# Substitutions in an antibody Fv designed against a DUF2551 protein

The target is a DUF2551 domain-containing protein from Archaeoglobales.

Target sequence: MSVKDEGVKGEEVKESADVNPKVTKEIEVRLRKYLDRDKKKVRSALLRILLSGKKYTTDEIYEELKASGVDIKMRGVSAMVGLISARLGIVKMELGNKNRYYLKKEYYDLVRRILEEYMIKAEKNED

Starting Fv, with VH and VL each numbered sequentially: VH: EVQLEESGGGLVTPGGSLRLSCAASGYTISIYDSSWVRQTPEKRLEWVAFITQFRGATSYPDTVKGRFTISRDDAKNTLYLQMSSLQSEDTAMYYCTRFNLGTYDYWGRGTTLTVSS VL: QAVVTQESALTTSPGETVTLTCRSSTGAVEDGYTVNWVQEKPDHLFTGLIGAANRRLAGVPVRFSGSLIGGKAALTITGAQTEDEAIYFCALYSRRTTVFGGGTKLTVL

Here is the predicted structure of the unmutated complex.
């Protein structure tokens, strides 16, 4: 599945994503709402893990979150990954013995921009 | 605008201790990850300490684990590297660097540590 | 622990295209690593060039590009300039750890 712009060479064909600007803006709105409620910086920590580009099982995500200092239980990780996969539209799941999750390539730049904005916003709101 | 300035390097005898400082300006140090990287006299780069944004979880290579401690003072916007049990192979130029979402984007000019008897 | 290997030295001329490579002893670089490229100019001036294998950092000239090719990371300078004479390090990041390559001394004559 690809979208090609006639007469424009060199644009990267995105494997699983629609390059429709309206869809991208809808995803941005959902991502901002997701991060607006991130008081303990857990959601941002998950997104930082996914920005590595690696495919992760929920066990691996749990270990990465713990290593970054996040206090969370495995059940909480599973619930959070399930919700982001189902509702934000930025994550793919690859079936296997254990399912693996990864960020859709076409949304890396969007996620990086928004996440850095929220990192800076969190600074302004600290006591 | 973003600047990192290391200080506190010097000459130390083997077994000694020293604390390096890195003053960050142009950004709030706690909203990014931070790292110390050293360059040996042989011009090799070696990562020696990492501290995560916000919560400050730390990581070290085996070569310095137990001897080096990275820390951050958010009120002073300053990163530290406390070094103890120093050895001749710790001689290097030490750099603080900002780690932004998987990227070493800003580096200081470095401070020199010499461990010699 | 991975050993990260780069060419020790390369020579090019102004206007030429040159490619520096970076490989890991543990396998393909894209498997488990986030790749950085860093430039060292005289008097210990370190500047980040490329992050996440292909993301040019702010202020880095467009002639610098990063890629993943054949299990290696590559830094390409298209139309090298005399001020590009420097040492170039790749860095392989994973899970709050980094291993640096030995650096490539680029000479522009």
């Amino acid at each position: 599945m690809s979208v090609k712009d006639e007469g424009v060479k060199g644009e990267e064909v995105k494997e699983s994503a629609d390059v429709n600007p309206k869809v991208t803006k809808e995803i941005e709105v959902r991502l901002r709402k997701y991060l607006d409620r991130d008081k303990k910086k857990v959601r941002s920590a998950l997104l930082r893990i996914l920005l590595s580009g690696k495919k992760y099982t929920t066990d691996e995500i749990y270990e990465e979150l713990k290593a970054s200092g996040v206090d969370i239980k495995m059940r909480g990780v599973s619930a959070m990954v399930g919700l982001i996969s189902a509702r934000l539209g930025i994550v793919k799941m690859e079936l296997g013995n254990k399912n693996r999750y990864y960020l859709k390539k076409e949304y890396y730049d969007l996620v990086r921009r928004i996440l850095e904005e929220y990192m800076i916003k969190a600074e302004k709101n600290e006591d | 605008e973003v600047q990192l300035e290391e200080s506190g390097g010097g000459l130390v005898t083997p077994g000694g201790s020293l604390r390096l400082s890195c003053a960050a300006s142009g950004y709030t140090i706690s909203i990014y990850d931070s790292s110390w990287v050293r360059q040996t006299p042989e011009k090799r780069l070696e990562w020696v300490a990492f501290i995560t944004q916000f919560r400050g979880a730390t990581s070290y290579p085996d070569t310095v684990k137990g001897r080096f401690t990275i820390s951050r003072d958010d009120a002073k916007n300053t990163l530290y590297l406390q070094m103890s049990s120093l050895q001749s192979e710790d001689t290097a130029m030490y750099y603080c660097t900002r780690f932004n979402l998987g990227t070493y984007d800003y580096w200081g000019r470095g401070t020199t540590l010499t461990v010699s008897s | 622990q991975a050993v990260v290997t780069q060419e020790s030295a390369l020579t090019t001329s102004p206007g030429e295209t040159v490619t520096l490579t970076c490989r890991s002893s543990t396998g393909a670089v894209e498997d488990g690593y986030t790749v950085n490229w860093v430039q060292e100019k005289p008097d210990h001036l370190f500047t980040g060039l490329i992050g996440a294998a292909n993301r040019r950092l702010a202020g880095v000239p467009v002639r610098f590009s990063g890629s993943l090719i054949g299990g290696k990371a590559a830094l390409t300078i298209t139309g090298a300039q005399t001020e590009d004479e420097a040492i170039y390090f790749c860095a392989l990041y994973s899970r709050r750890t980094t291993v640096f390559g030995g650096g490539t001394k680029l000479t522009v004559l």

All structures and outcomes described here are computed with a structural model, so they are plausible predictions that no measurement has confirmed.

1. Tyrosine in place of VH Ile31, in CDR-H1, is predicted to be very harmful. The isoleucine rests against Ile120 and Glu123 on a target helix, whereas the tyrosine candidate cannot be placed on the target with confidence. The larger ring may be hard to accommodate, but there are no reliable contacts to show this. The starting design remains the current lead.

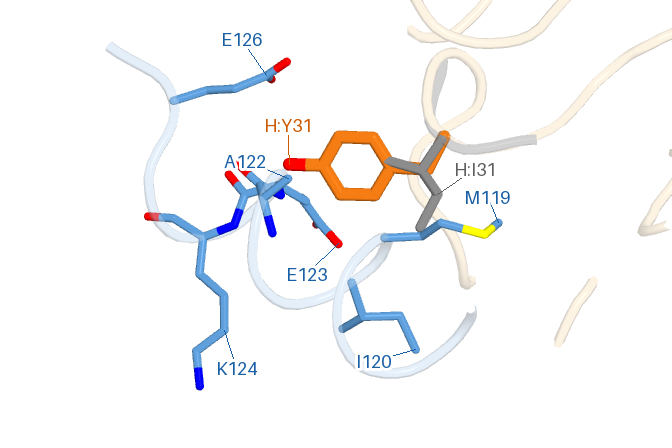
Tyrosine in place of VH Ile31, overlaid on the earlier pose near target Ile120 and Glu123, with the old side chain gray, the new one orange and target residues blue. Only one of the repeated predictions is pictured each time, with dashes for its possible hydrogen bonds; the text counts only contacts that most of the models share.

2. With leucine in place of VH Asn100, in CDR-H3, the candidate is expected to be a much weaker binder. The asparagine only grazes target Arg112, Glu116 and Met119, yet the model finds no convincing complex once it is replaced. A small polar amide may suit these partly charged surroundings better than a hydrocarbon, or it may support the shape of the loop.

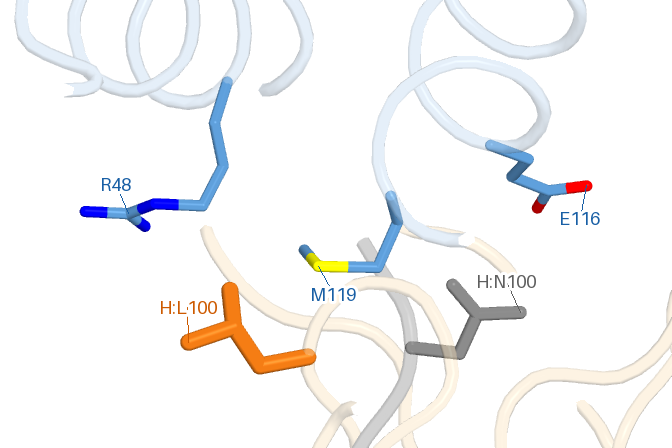
Leucine in place of VH Asn100, with target Arg48, Glu116 and Met119.

3. Isoleucine in place of VH Leu101, the next residue of CDR-H3, is predicted to be very harmful. The leucine lies against target Arg48, Arg112 and Met119, and its backbone forms a hydrogen bond to Arg112. The isoleucine candidate has no dependable placement. Since the side chains match in size and are both hydrophobic, the likely difficulty is that isoleucine branches closer to the backbone.

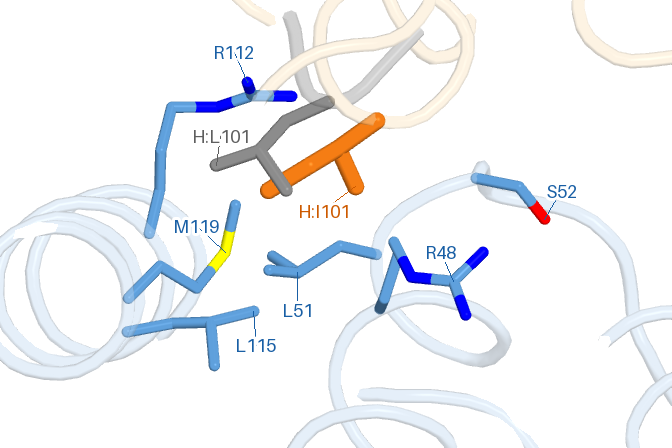
Isoleucine in place of VH Leu101, among target Arg48, Leu51, Arg112 and Met119.

4. Glutamate in place of VH Ile31 is predicted to be harmless but to bring no gain. The Fv adopts a different pose, in which the glutamate meets target Ser52 instead of Ile120 and Glu123. The result therefore does not show that a negative charge is tolerated in the isoleucine's original setting. The substitution is not kept.

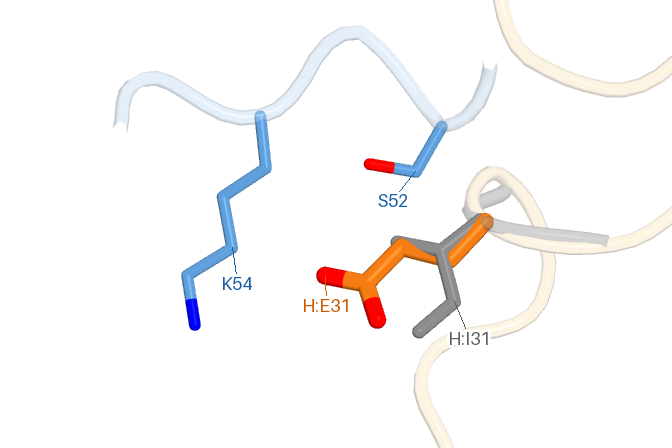
Glutamate in place of VH Ile31, near target Ser52 and Lys54, with the old binder overlaid on the new pose.

5. The candidate with phenylalanine in place of VH Arg55, in CDR-H2, is expected to be a stronger binder. The arginine hydrogen-bonds to the backbone of target Lys40 and Gly69 and touches Gly69 and Val70. The phenylalanine gives up those bonds and lies against Lys41, Gly69 and Val70, all in target loops. A flat, nonpolar ring plausibly suits a surface made of glycine, valine and the hydrocarbon stem of lysine. Elsewhere, VH Phe54 gains contact with target Ala122, while VH Ile31 leaves target Ile120 and VH Tyr32 loses its hydrogen bond to target Glu116. This candidate becomes the current lead.

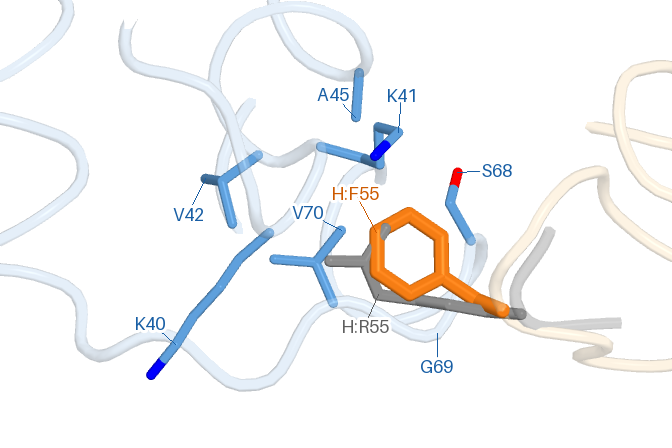
Phenylalanine in place of VH Arg55, beside target Lys40, Lys41, Gly69 and Val70.

6. Tyrosine in place of VH Ile31, now alongside VH Phe55, is predicted to be harmful. Where the isoleucine touches target Glu123, the tyrosine also reaches Ala122 and hydrogen-bonds to Glu126, and VL Arg55 gains a salt bridge to target Glu116. However, VH Phe54 loses target Ala122. The rings may compete for that spot, at a cost the new polar contacts do not repay.

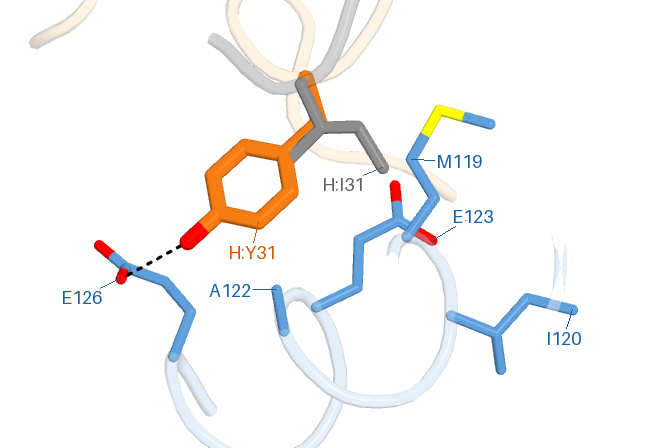
Tyrosine in place of VH Ile31, with target Ala122, Glu123 and Glu126.

7. A much weaker binder is expected from proline in place of VL Arg55, in CDR-L2. The proline keeps contact with target Arg112 and removes a close pairing of positive charges, while VL Ala53 gains target Tyr108. Against this, VH Leu101 loses its backbone hydrogen bond to target Arg112, and VH Phe54 parts from target Ala122. Proline restricts the backbone, which may alter how the whole Fv sits.

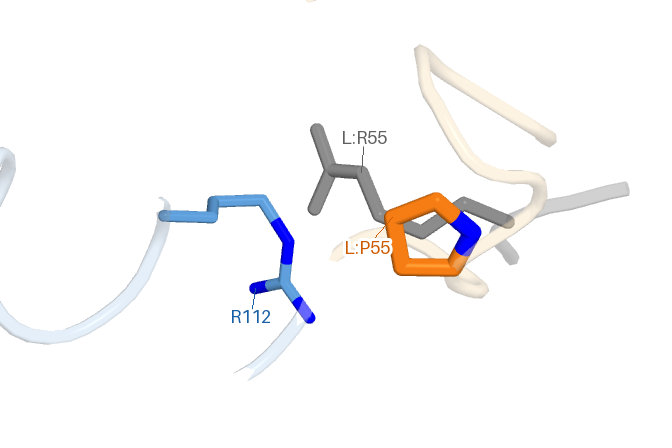
Proline in place of VL Arg55, next to target Arg112.

8. Leucine in place of VH Phe54, in CDR-H2, is predicted to be harmful. The ring spans target Lys41 and Ala122. The leucine keeps Lys41 but exchanges Ala122 for Ser44, Ala45 and Arg48. Hydrogen bonds from VH Thr28 to target Glu123 and from VH Thr52 to the backbone of target Ser68 also disappear. The ring's reach seems to matter more than the leucine's new neighbours.

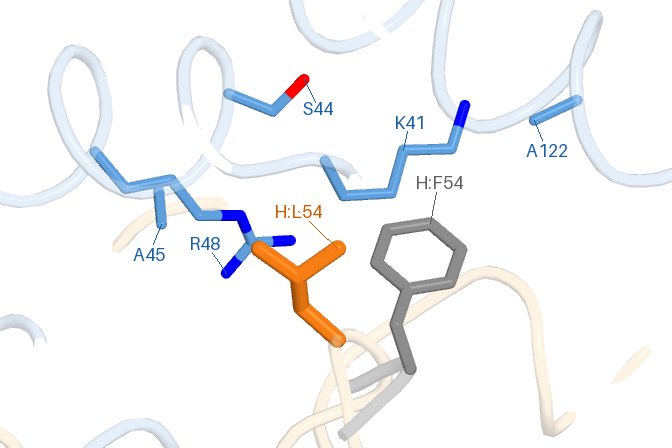
Leucine in place of VH Phe54, with target Lys41, Ser44, Ala45, Arg48 and Ala122.

9. With valine in place of VH Leu101, the Fv is expected to be a far weaker binder. In the current lead, the leucine contacts target Arg48, Arg112, Glu116 and Met119. The shorter valine sits by Arg48, Leu51 and Ser52, losing the rest along with the backbone bond to Arg112. VL Arg95 also loses packing against target Glu64, although VH Ile31 gains target Met119. Valine and isoleucine both branch at the beta carbon, which suggests that this site depends on leucine's shape.

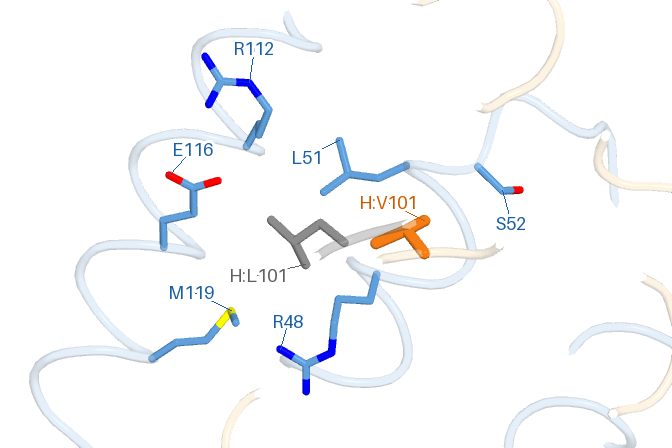
Valine in place of VH Leu101, among target Arg48, Leu51, Ser52, Arg112 and Met119.

10. Glutamine in place of VH Thr28, in CDR-H1, is predicted to be very harmful. The threonine hydrogen-bonds to target Glu123 through both side chain and backbone, whereas the glutamine merely touches it. The pose shifts: VL Thr34 meets target Ser52, VL Arg55 moves from target Arg112 to Tyr108, VH Phe54 leaves target Ala122, and VH Leu101 loses its bond to target Arg112. A short hydroxyl side chain probably holds the glutamate near the backbone in a way the longer amide cannot.

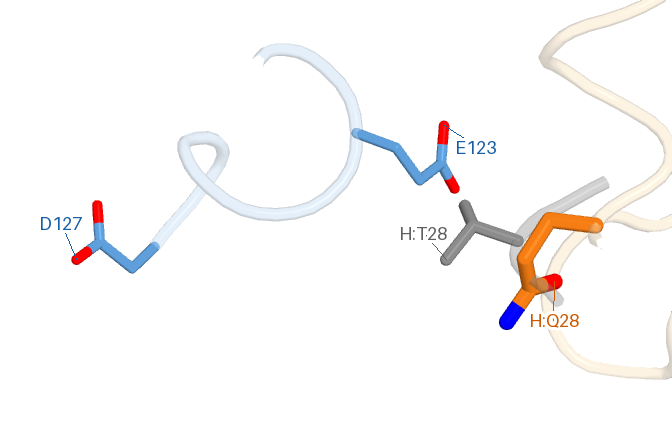
Glutamine in place of VH Thr28, with target Glu123 and Asp127.

11. Tyrosine in place of VL Arg96, in CDR-L3, is predicted to be helpful. The arginine forms a salt bridge with target Glu64 and touches Ala67. The tyrosine lies across Arg48, Glu64, Ala67 and Ser68 and hydrogen-bonds to the Glu64 backbone. VH Leu101 gains target Leu115, while VL Arg95 loses its own salt bridge to target Glu64 and VH Gln53 loses packing against target Arg48. Covering this helical surface with a ring appears to be worth more than charge pairs, which contribute little when exposed to water. The substitution joins VH Phe55 in the current lead.

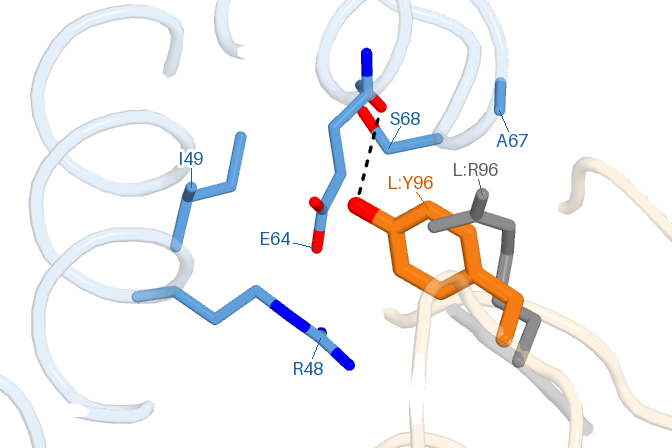
Tyrosine in place of VL Arg96, beside target Arg48, Glu64, Ala67 and Ser68.

12. The candidate with leucine in place of VL Arg95, also in CDR-L3, is expected to be a weaker binder. The arginine only brushes target Glu60, Glu63 and Glu64. The leucine sits more closely against Glu63, Glu64 and Ala67, and its backbone bonds to Glu64. VH Gln53 regains packing against target Arg48, but VH Leu101 loses target Leu115, Met119 and its bond to Arg112. The cost may come from that disturbance or from removing a positive charge beside an acidic patch.

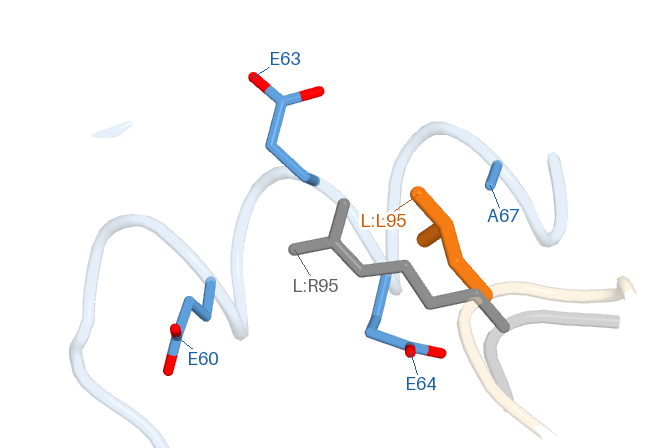
Leucine in place of VL Arg95, with target Glu60, Glu63, Glu64 and Ala67.

13. Serine in place of VH Thr52, in CDR-H2, is predicted to be very harmful. The threonine rests on target Ser68 and hydrogen-bonds to its backbone. Although serine keeps the hydroxyl, no trustworthy complex emerges. The missing methyl group may supply packing or orient the hydroxyl, but the contacts cannot settle this.

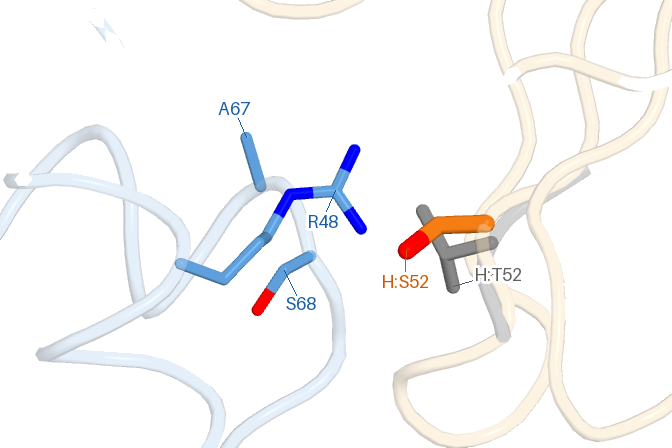
Serine in place of VH Thr52, overlaid on the earlier pose near target Arg48, Ala67 and Ser68.

14. With arginine in place of VH Tyr32, in CDR-H1, the candidate is expected to be a stronger binder. The arginine preserves the tyrosine's contact with target Met119 and adds a salt bridge to Glu116, so its long stem and charged tip seem well matched to this helix. The pose shifts, bringing VL Thr34 against target Ser52 and Lys54, and VL Ala52 against target Ser52, which may also contribute. VH Ala57 leaves target Ser68, and hydrogen bonds from VH Gln53 to target Arg48 and from VH Leu101 to target Arg112 are lost. That last bond, also missing in several poorer candidates, therefore appears dispensable. This candidate becomes the current lead.

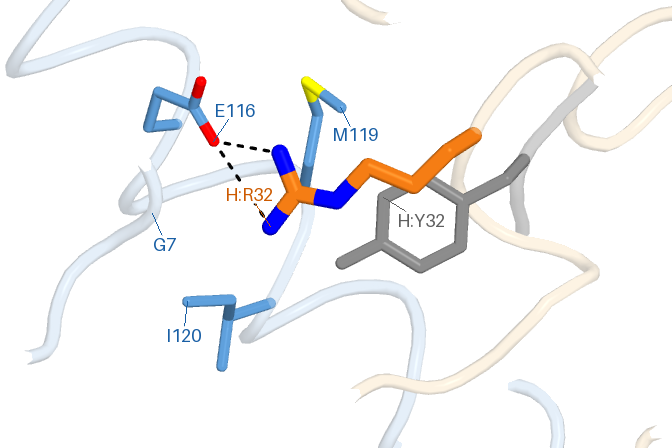
Arginine in place of VH Tyr32, with target Glu116, Met119 and Ile120.

15. Lysine in place of VL Gly32, in CDR-L1, is predicted to leave binding about the same. Neither residue makes more than glancing contact with target Lys54. As the pose shifts, VL Asp31 gains a salt bridge to target Arg100 and VL Thr34 loses target Lys54, changes that may cancel. The current lead is unchanged.

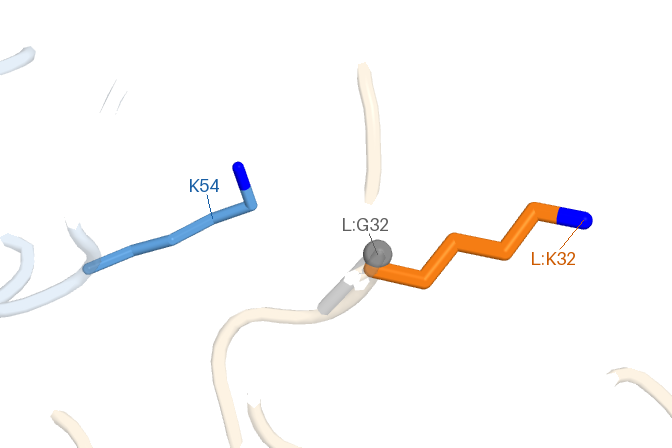
Lysine in place of VL Gly32, near target Lys54.

The best design overall is candidate 14, which carries phenylalanine in place of VH Arg55, tyrosine in place of VL Arg96 and arginine in place of VH Tyr32. Its interface is modelled with confidence, and it is expected to be a much stronger binder than the starting Fv.

Final sequence: VH: EVQLEESGGGLVTPGGSLRLSCAASGYTISIRDSSWVRQTPEKRLEWVAFITQFFGATSYPDTVKGRFTISRDDAKNTLYLQMSSLQSEDTAMYYCTRFNLGTYDYWGRGTTLTVSS VL: QAVVTQESALTTSPGETVTLTCRSSTGAVEDGYTVNWVQEKPDHLFTGLIGAANRRLAGVPVRFSGSLIGGKAALTITGAQTEDEAIYFCALYSRYTTVFGGGTKLTVL

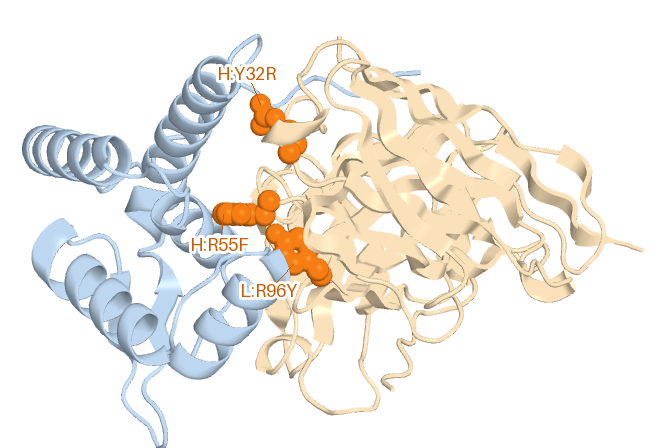
The whole final complex, with the target pale blue, the binder pale orange and the side chains that differ from the start as orange spheres.

Against this target, the predictions favor aromatic rings at VH 54, spanning target Lys41 and Ala122, at VH 55, over target Lys41, Gly69 and Val70, and at VL 96, against target Arg48, Ala67 and Ser68. They favor leucine at VH 101, between target Arg48, Arg112 and Met119. Arginine is preferred at VH 32, paired with target Glu116, and at VL 95, beside target Glu63 and Glu64. Short polar side chains complete the interface: VH Thr28 at target Glu123, VH Thr52 at target Ser68 and VH Asn100 at target Glu116.

The predictions disfavor beta-branched residues at VH 101, tyrosine at VH 31, proline at VL 55, and leucine at VH 54, VH 100 or VL 95. Even polar replacements for the threonines, glutamine at VH 28 and serine at VH 52, carry a large predicted cost, so side-chain shape appears to matter here as much as chemical class.